Designing a minibinder against a fungal glutathione transferase

A phenylalanine stands out on this glutathione transferase from Agaricomycetes, with the last helix of a 69-residue minibinder lying against its ring.

Target sequence: MVLKLYGNAVSPCTHRVALVLNEKEVPFEFHSIEFAKIEHKSPSYLEKQPFGQVPYIEDDDGFILYESRAIALYIATKYPDQGTKGLVPTDPKANALFHQAVYVEVTHFDDPAAKVTFEKNVKPKYFKGPVDEAYIEKLSNTLDAKLSVYDKILEKQKYLAGEELTLADLYHLPYGVQLAPIGIKNLVEKPNVSRWFKELEERKSWLDVKKTFNIQ

Starting binder: MKYQITKKQVRTILNYLFPGDKEAEKKYEEILKDDSEYLSDEQVKAVRKIIEGKDKKAVAKFLVYEGDI

The predicted pose of the binder on its target:
């Protein structure tokens, strides 16, 4: 029996789970959820993922879990000695700094990054309505201000939670890689952020995600 | 339990997929015309048939980035 990842090939949150499965060298089967069939809103799907979103996993023993970051934490904790080690620090202070960095990613990076990507790339390309340029500017300025703070943090330490790579760093990959193509160059123009994010992008675990889901 | 998607959300998706298409709009508005906020199973099946004829990648990107709108 193999862990099953239920998601969609274009979903950044699906990519986040696959990335961590690859880091931990955990084999998995990908099961595509067809949004065009409204499958993610069906009664049977909602029994597994009550918010009608992707991804969720079914582990080899039937355990169901959703929320990509919770899934990642579960995988890294279940396999402490397999693949990349130390992604979830166990020392109480290191663990606290890890969780601090996770919430920084959720509240300061993910929110503006996902929204600006939707407004600049998805909305104009696939909708007829007018582009909300004022909102895009606000989101872009918010993201730039947040990444300026990141740059100061990363000047003093190698990763967001300290000197060791954690899941908190890896969580930035799925939305982070979408910014430069839409003209948001903060991840490539700020020196310490650029050094940090380039290292993440070059990891085999991420290159394999790109191959699996045809992200190039 | 029924599909957790509103007619407003479905109209948004269909308008995106069939921009300016008066014949498509007439067809899906007939499917969705009753007073219910949510779709019946029969209405879901009819809407799926319309959506499945369109660019699945565009639909997937919309729903992933915006959530369910």
């Amino acid at each position: 029996m193999v862990l099953k990842l239920y998601g969609n090939a274009v979903s950044p949150c699906t990519h986040r789970v696959a990335l961590v499965l690859n880091e931990k060298e955990v084999p998995f089967e990908f099961h595509s959820i067809e949004f065009a069939k409204i499958e993610h809103k069906s009664p049977s799907y909602l029994e597994k993922q009550p918010f009608g979103q992707v991804p969720y996993i079914e582990d080899d023993d039937g355990f169901i879990l959703y929320e990509s970051r919770a899934i990642a934490l579960y995988i890294a904790t279940k396999y402490p000695d397999q693949g990349t080690k130390g992604l979830v620090p166990t020392d109480p202070k290191a663990n606290a700094l890890f969780h601090q960095a996770v919430y920084v990613e959720v509240t300061h990076f993910d929110d503006p990054a996902a929204k600006v990507t939707f407004e600049k790339n998805v909305k104009p390309k696939y909708f007829k309505g007018p582009v909300d340029e004022a909102y895009i500017e606000k989101l872009s300025n918010t993201l730039d201000a947040k990444l300026s703070v990141y740059d100061k943090i990363l000047e003093k330490q190698k990763y967001l939670a300290g000197e060791e790579l954690t899941l908190a760093d890896l969580y930035h990959l799925p939305y982070g890689v979408q910014l430069a193509p839409i003209g948001i160059k903060n991840l490539v123009e700020k020196p310490n952020v650029s050094r940090w994010f380039k290292e993440l992008e070059e990891r085999k675990s991420w290159l394999d995600v790109k191959k699996t889901f045809n992200i190039q | 339990m029924k599909y957790q998607i509103t007619k407003k959300q479905v109209r948004t998706i269909l308008n995106y997929l069939f921009p300016g298409d008066k014949e498509a709009e007439k067809k899906y508005e007939e499917i969705l015309k009753d007073d219910s906020e949510y779709l019946s199973d029969e209405q879901v099946k009819a809407v799926r048939k319309i959506i499945e004829g369109k660019d699945k990648k565009a639909v997937a990107k919309f729903l992933v980035y915006e959530g369910d709108i």

That residue is target F35. The binder's helix 4 also reaches target F118, Y126 and F127, while helix 3 and the N-terminal loop cover the target from A36 to L46. Nothing here is measured in a laboratory: structures and outcomes alike are computed predictions. Each variant is made from, and compared with, the incumbent, meaning the best design so far.

1. Binder Y3 rests on target I38, S42 and P43, and binder I5 on target I38 and K41. Are Y3K and I5E expected to increase affinity? Result: No, a decrease is expected, and the incumbent stays. The variant cannot be placed reliably, perhaps because charged side chains cover target I38 poorly.

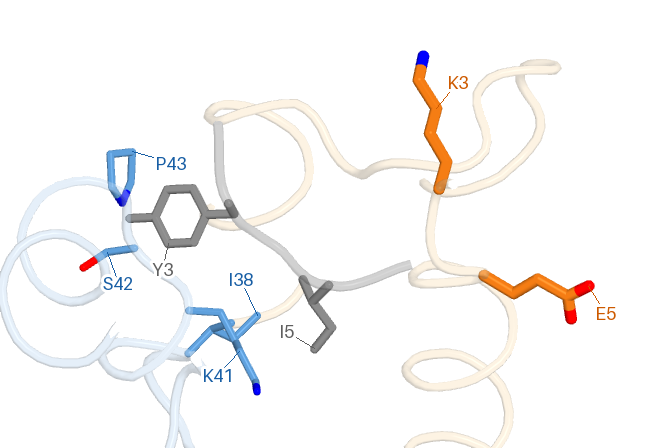
Y3K and I5E on the earlier pose, with old side chains gray, new ones orange, and target I38, K41, S42 and P43 blue. Here and below, any dashes link polar atoms that lie close in one sampled model; the description keeps to bonds found in a majority of the models.

2. In helix 4, K56 grazes target E34 and A36, while V64 meets target S11 and F35. Is K56M with V64F a gain, a loss or neutral? Result: A predicted loss. No dependable binding arrangement emerges. The ring may be too bulky at position 64, though neither change is tested alone.

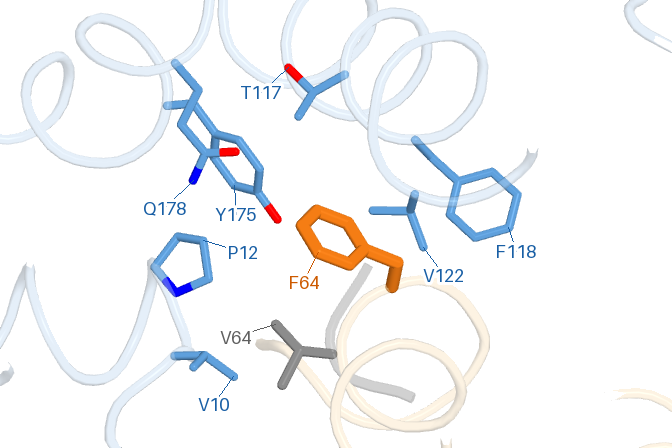
V64F near target V10, P12, F118 and Y175.

3. Binder L63, also in helix 4, leans on target F35. Is binding lost with L63F? Result: No, a gain is predicted, and this becomes the incumbent. The new ring touches target H40 as well as F35, which suggests that an aromatic side chain suits these two ring-bearing neighbours.

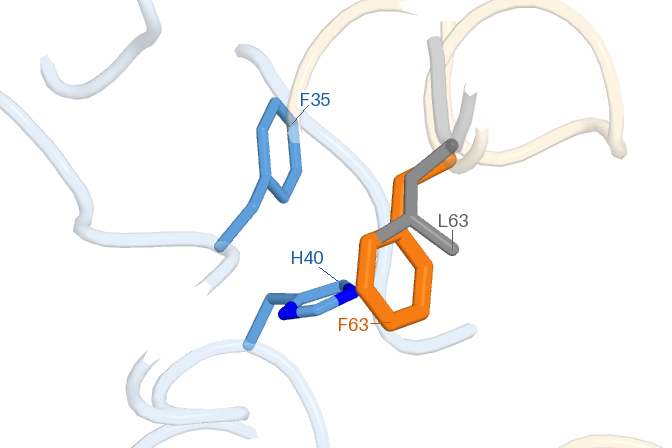
L63F beside target F35 and H40.

4. Binder A60 touches target F35, K61 touches target V10, V122 and Y126, and F63 spans target F35 and H40. Do A60G, K61R and F63L tend to improve or spoil binding? Result: They are predicted to spoil it badly. The binder's placement becomes uncertain. Reverting position 63 probably contributes, and glycine may loosen the helix.

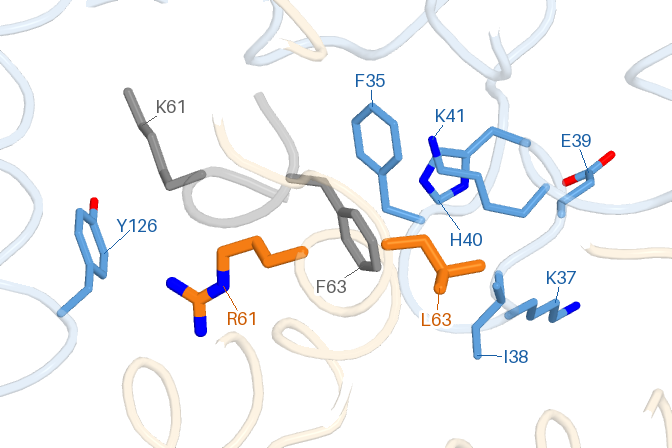
K61R and F63L on the earlier pose, with target F35, H40 and Y126.

5. Binder L17 in helix 1, R48 in helix 3 and A60 meet target F127, K37 and F35, respectively. Does binding survive L17E, R48Q and A60M intact? Result: No, predicted binding weakens sharply. There is no trustworthy structure to inspect, but a charge beside target F127 is one suspect.

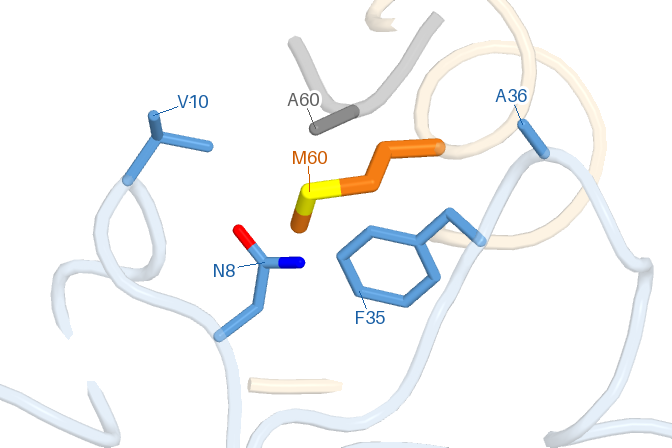
A60M on the earlier pose, near target N8, V10, F35 and A36.

6. Binder Q4 touches target L46 and forms a backbone hydrogen bond with target K41. Binder R48 meets target K37, and K61 meets target V10, V122 and Y126. Are Q4L, R48V and K61Y expected to increase affinity? Result: Yes, an increase is expected, and all three carry forward. L4 keeps its contacts and adds target F51, V48 adds target I38, and Y61 keeps the lysine's partners. Better hydrophobic packing is a plausible shared cause.

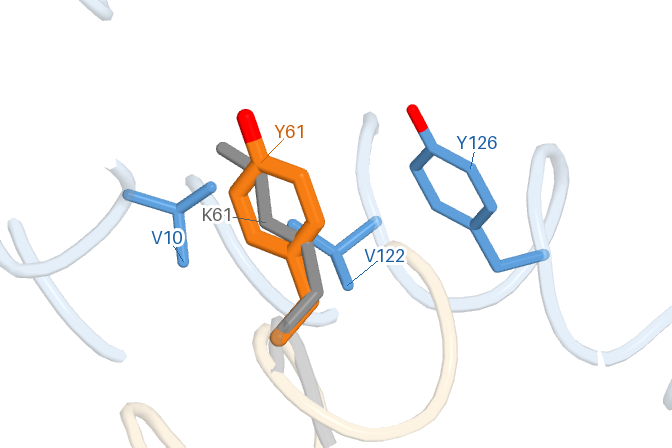
K61Y among target V10, V122 and Y126.

7. Binder L17 and F62 both lie against target F127, while E52 brushes target A36 and K37. Do L17E, E52D and F62E amount to a gain, a loss or neither? Result: A large predicted loss. The binder shifts, E17 and D52 find no steady partner, and E62 makes only a backbone hydrogen bond to target Y126. Carboxylates probably make poor replacements for the nonpolar groups around target F127.

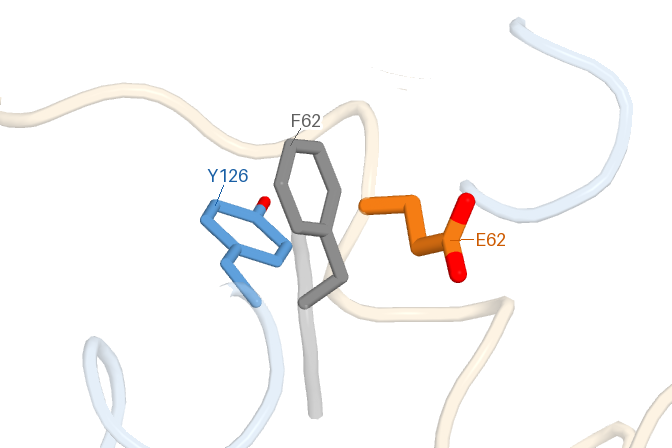
F62E near target Y126, with the old binder laid onto the new pose.

8. Binder G67 ends helix 4 and scarcely reaches target K41. Is binding lost with G67D? Result: No, modelled binding improves, and the change is kept. D67 hydrogen-bonds to target Q53, and the salt bridge to target K41 passes from binder D68 to E66. This polar corner appears to welcome an acid.

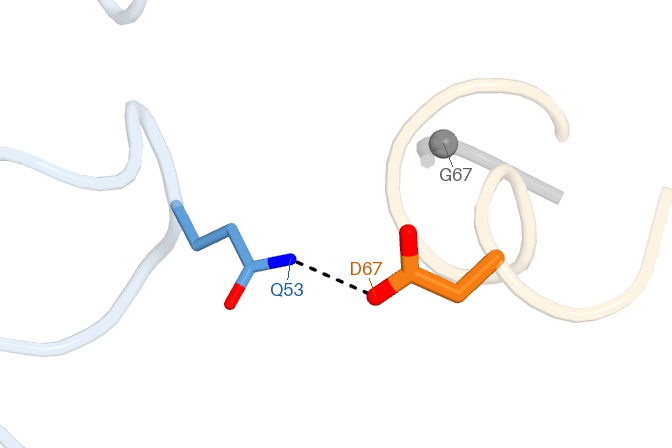
G67D beside target Q53, with the old binder laid onto the new pose.

9. Binder A58, in helix 4, sits against target Y126. Would you say A58K improves or spoils binding? Result: It is predicted to spoil it severely. The lysine hydrogen-bonds to the backbone of target Y126 and reaches target F127, but binder D67 and E66 lose their bonds to target Q53 and K41. A long, charged side chain may disturb how the whole helix sits.

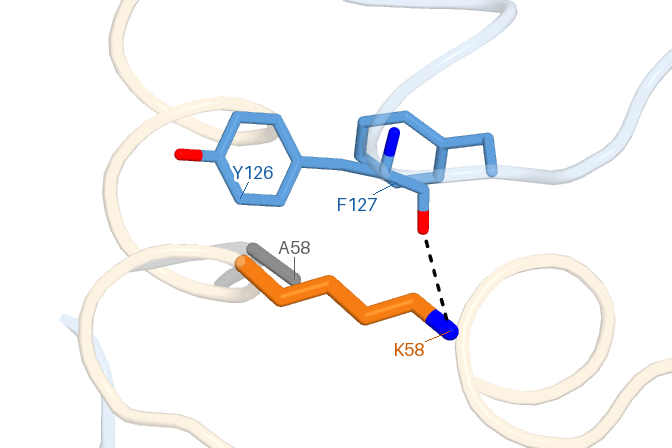
A58K against target Y126 and F127.

10. Binder V59 covers target F35 and A36, and E66 forms a salt bridge with target K41. Does binding survive V59I and E66N intact? Result: Yes, it is predicted to be about the same, so the incumbent stays. I59 keeps the same partners, while N66 meets target F118. New packing elsewhere may offset the lost polar bonds.

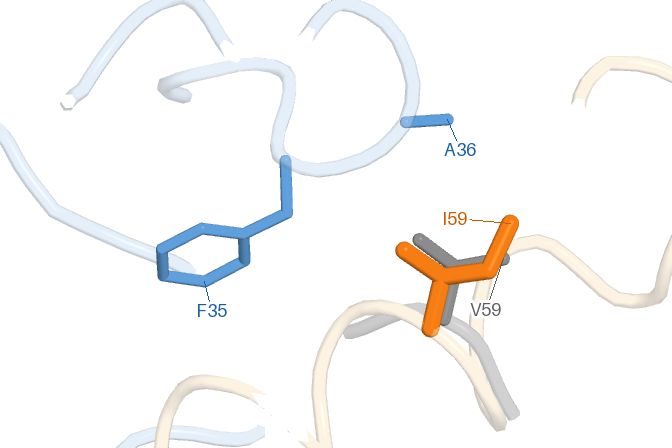
V59I beside target F35 and A36.

11. Binder M1 touches target P43, and I51 in helix 3 touches target A36. Are M1G and I51L expected to increase affinity? Result: Yes, an increase is expected, and both are kept. G1 hardly reaches the target, while L51 spans target A36 and I38. Leucine's shape may fit better, though its effect is not isolated.

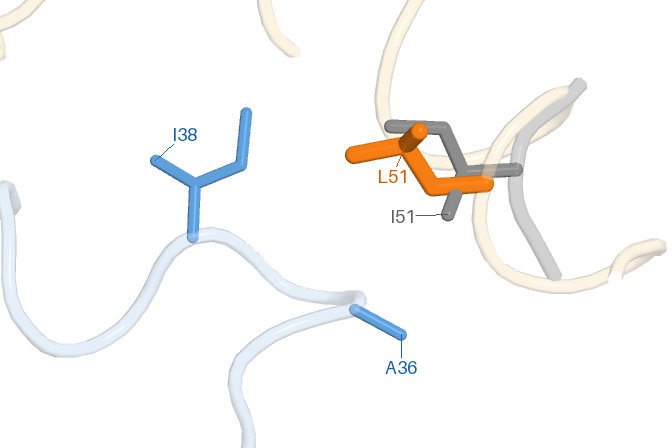
I51L beside target A36 and I38.

12. Binder A60 still rests on target F35. Is A60E a gain, a loss or neutral? Result: Neutral in the prediction, and it is not adopted. The glutamate retains that contact and hydrogen-bonds to target N8. There seems to be room here, but the new bond may only repay the cost of shedding water.

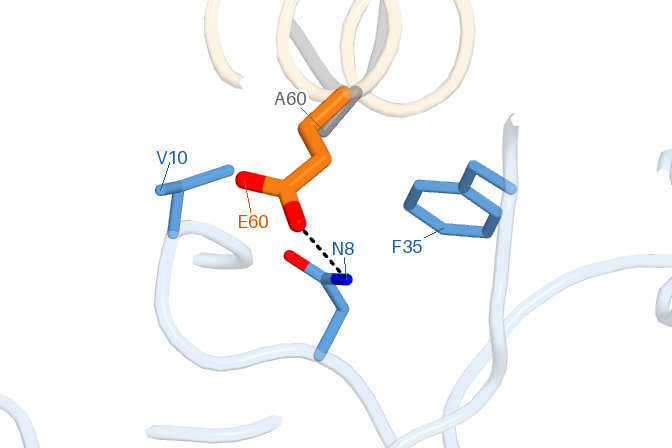
A60E with target N8, V10 and F35.

13. Binder L51 now lies across target A36 and I38. Is binding lost with L51G? Result: Yes, computed binding declines steeply. Glycine holds no lasting contact, the binder shifts, and binder E52 loses a salt bridge to target K37. The leucine probably anchors helix 3, and may also steady the binder's fold.

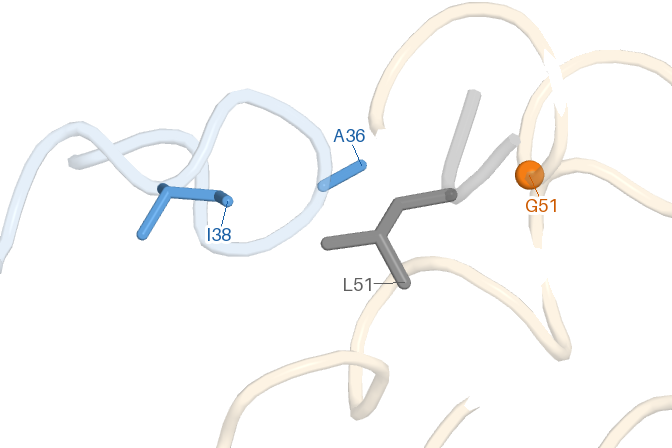
L51G beside target A36 and I38.

14. Binder G1 only skims target P43. Does G1D tend to improve or spoil binding? Result: It is predicted to do neither, and glycine stays. The aspartate settles against target P43, but this end of the chain seems to contribute little.

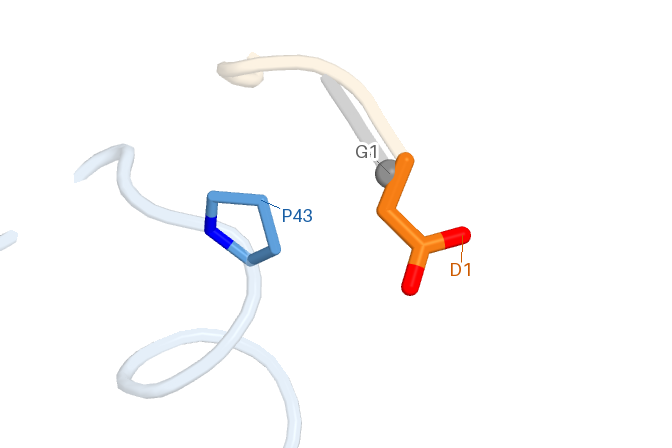
G1D next to target P43.

15. Binder F62 grazes target F127, and F63 meets target F35 and H40. In the binder's tail, D68 hydrogen-bonds to target Y175 near the like charge of target D110. Does binding survive F62W, F63N and D68E intact? Result: No, modelled binding weakens greatly. W62 meets target H40, and E68 meets target K115 and F118. N63 keeps both partners and adds hydrogen bonds to target H40 and the G52 backbone. These may not compensate for the missing ring, although any of the three changes could contribute.

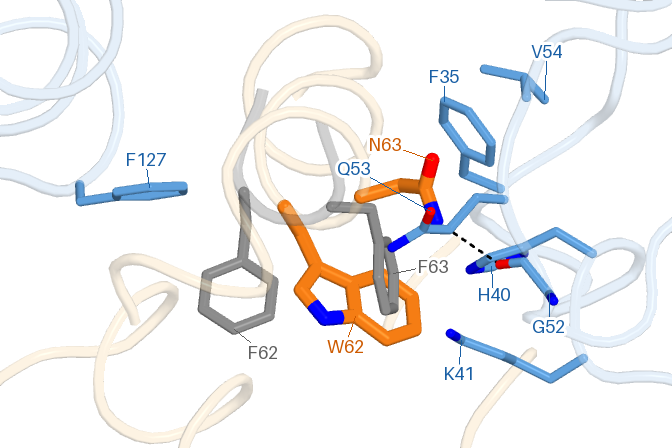
F63N and F62W with target F35, H40, G52 and F127.

16. Binder F63 touches target F35 and H40. The terminal I69 touches target Q53 and V54, its backbone bonding to target S11 and C13. Are F63Y and I69V expected to increase affinity? Result: No, a decrease is expected. Y63 keeps the same partners, but V69 moves its backbone bonds to target V54 and S68, and binder V64 leaves target F35. Either the added hydroxyl or the rearranged tail could be responsible.

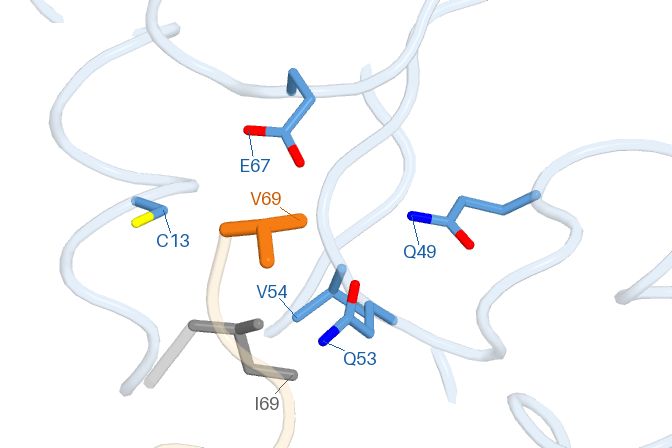
I69V near target C13, Q53, V54 and E67, with the old binder laid onto the new pose.

17. Binder G1 brushes target P43, and K57 in helix 4 lies on target Y126. Is G1M with K57I a gain, a loss or neutral? Result: A predicted loss. Both new side chains rest on those same partners, while binder E52 loses its salt bridge to target K37. The local contacts do not explain the decline.

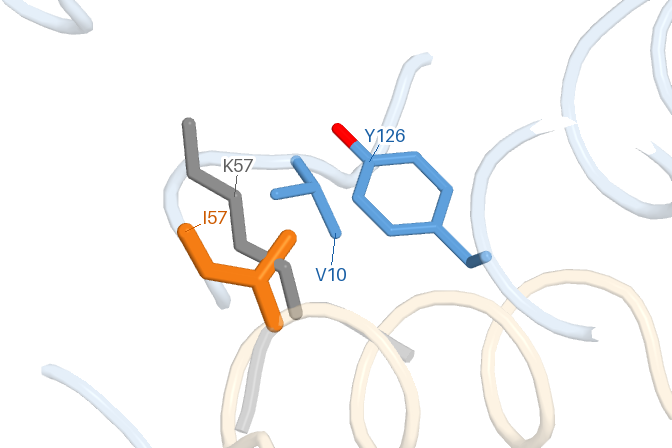
K57I near target V10 and Y126.

The best design is variant 11, which carries M1G, Q4L, R48V, I51L, K61Y, L63F and G67D. Its interface is modelled with confidence, and it is predicted to bind far better than the starting binder.

Final binder: GKYLITKKQVRTILNYLFPGDKEAEKKYEEILKDDSEYLSDEQVKAVVKILEGKDKKAVAYFFVYEDDI

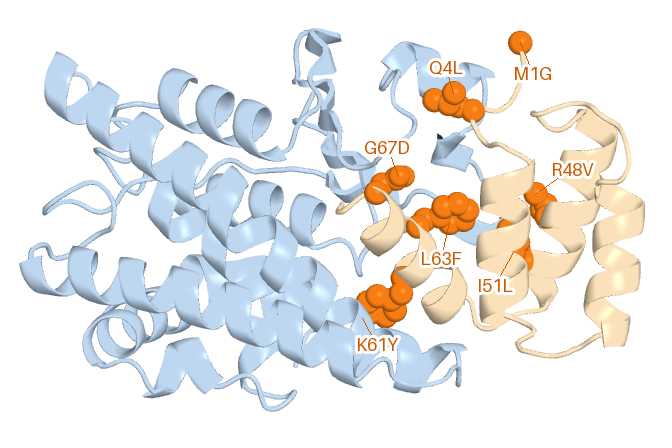
The final complex, with the target pale blue, the binder pale orange, and side chains that differ from the start as orange spheres.

What, then, does this target want? The predictions favor hydrophobic cover over target F35, A36, I38 and H40. The clearest evidence, from single changes, supports phenylalanine at binder position 63 and leucine at 51. Single changes also favor a small residue at 58, against target Y126, and aspartate at 67, near target K41 and Q53. Binder L4, V48 and Y61 are favored as a group, while position 1 tolerates aspartate and position 60 tolerates glutamate.

The predictions disfavor lysine at binder position 58 and glycine at 51. Less certainly, because the changes come in combinations, they disfavor charges at 3, 5, 17 and 62, a bulky ring at 64, and asparagine or tyrosine at 63. An extra hydrogen bond is no guarantee of a predicted gain, so the safer course is to preserve the nonpolar packing and put charged groups where polar partners await them.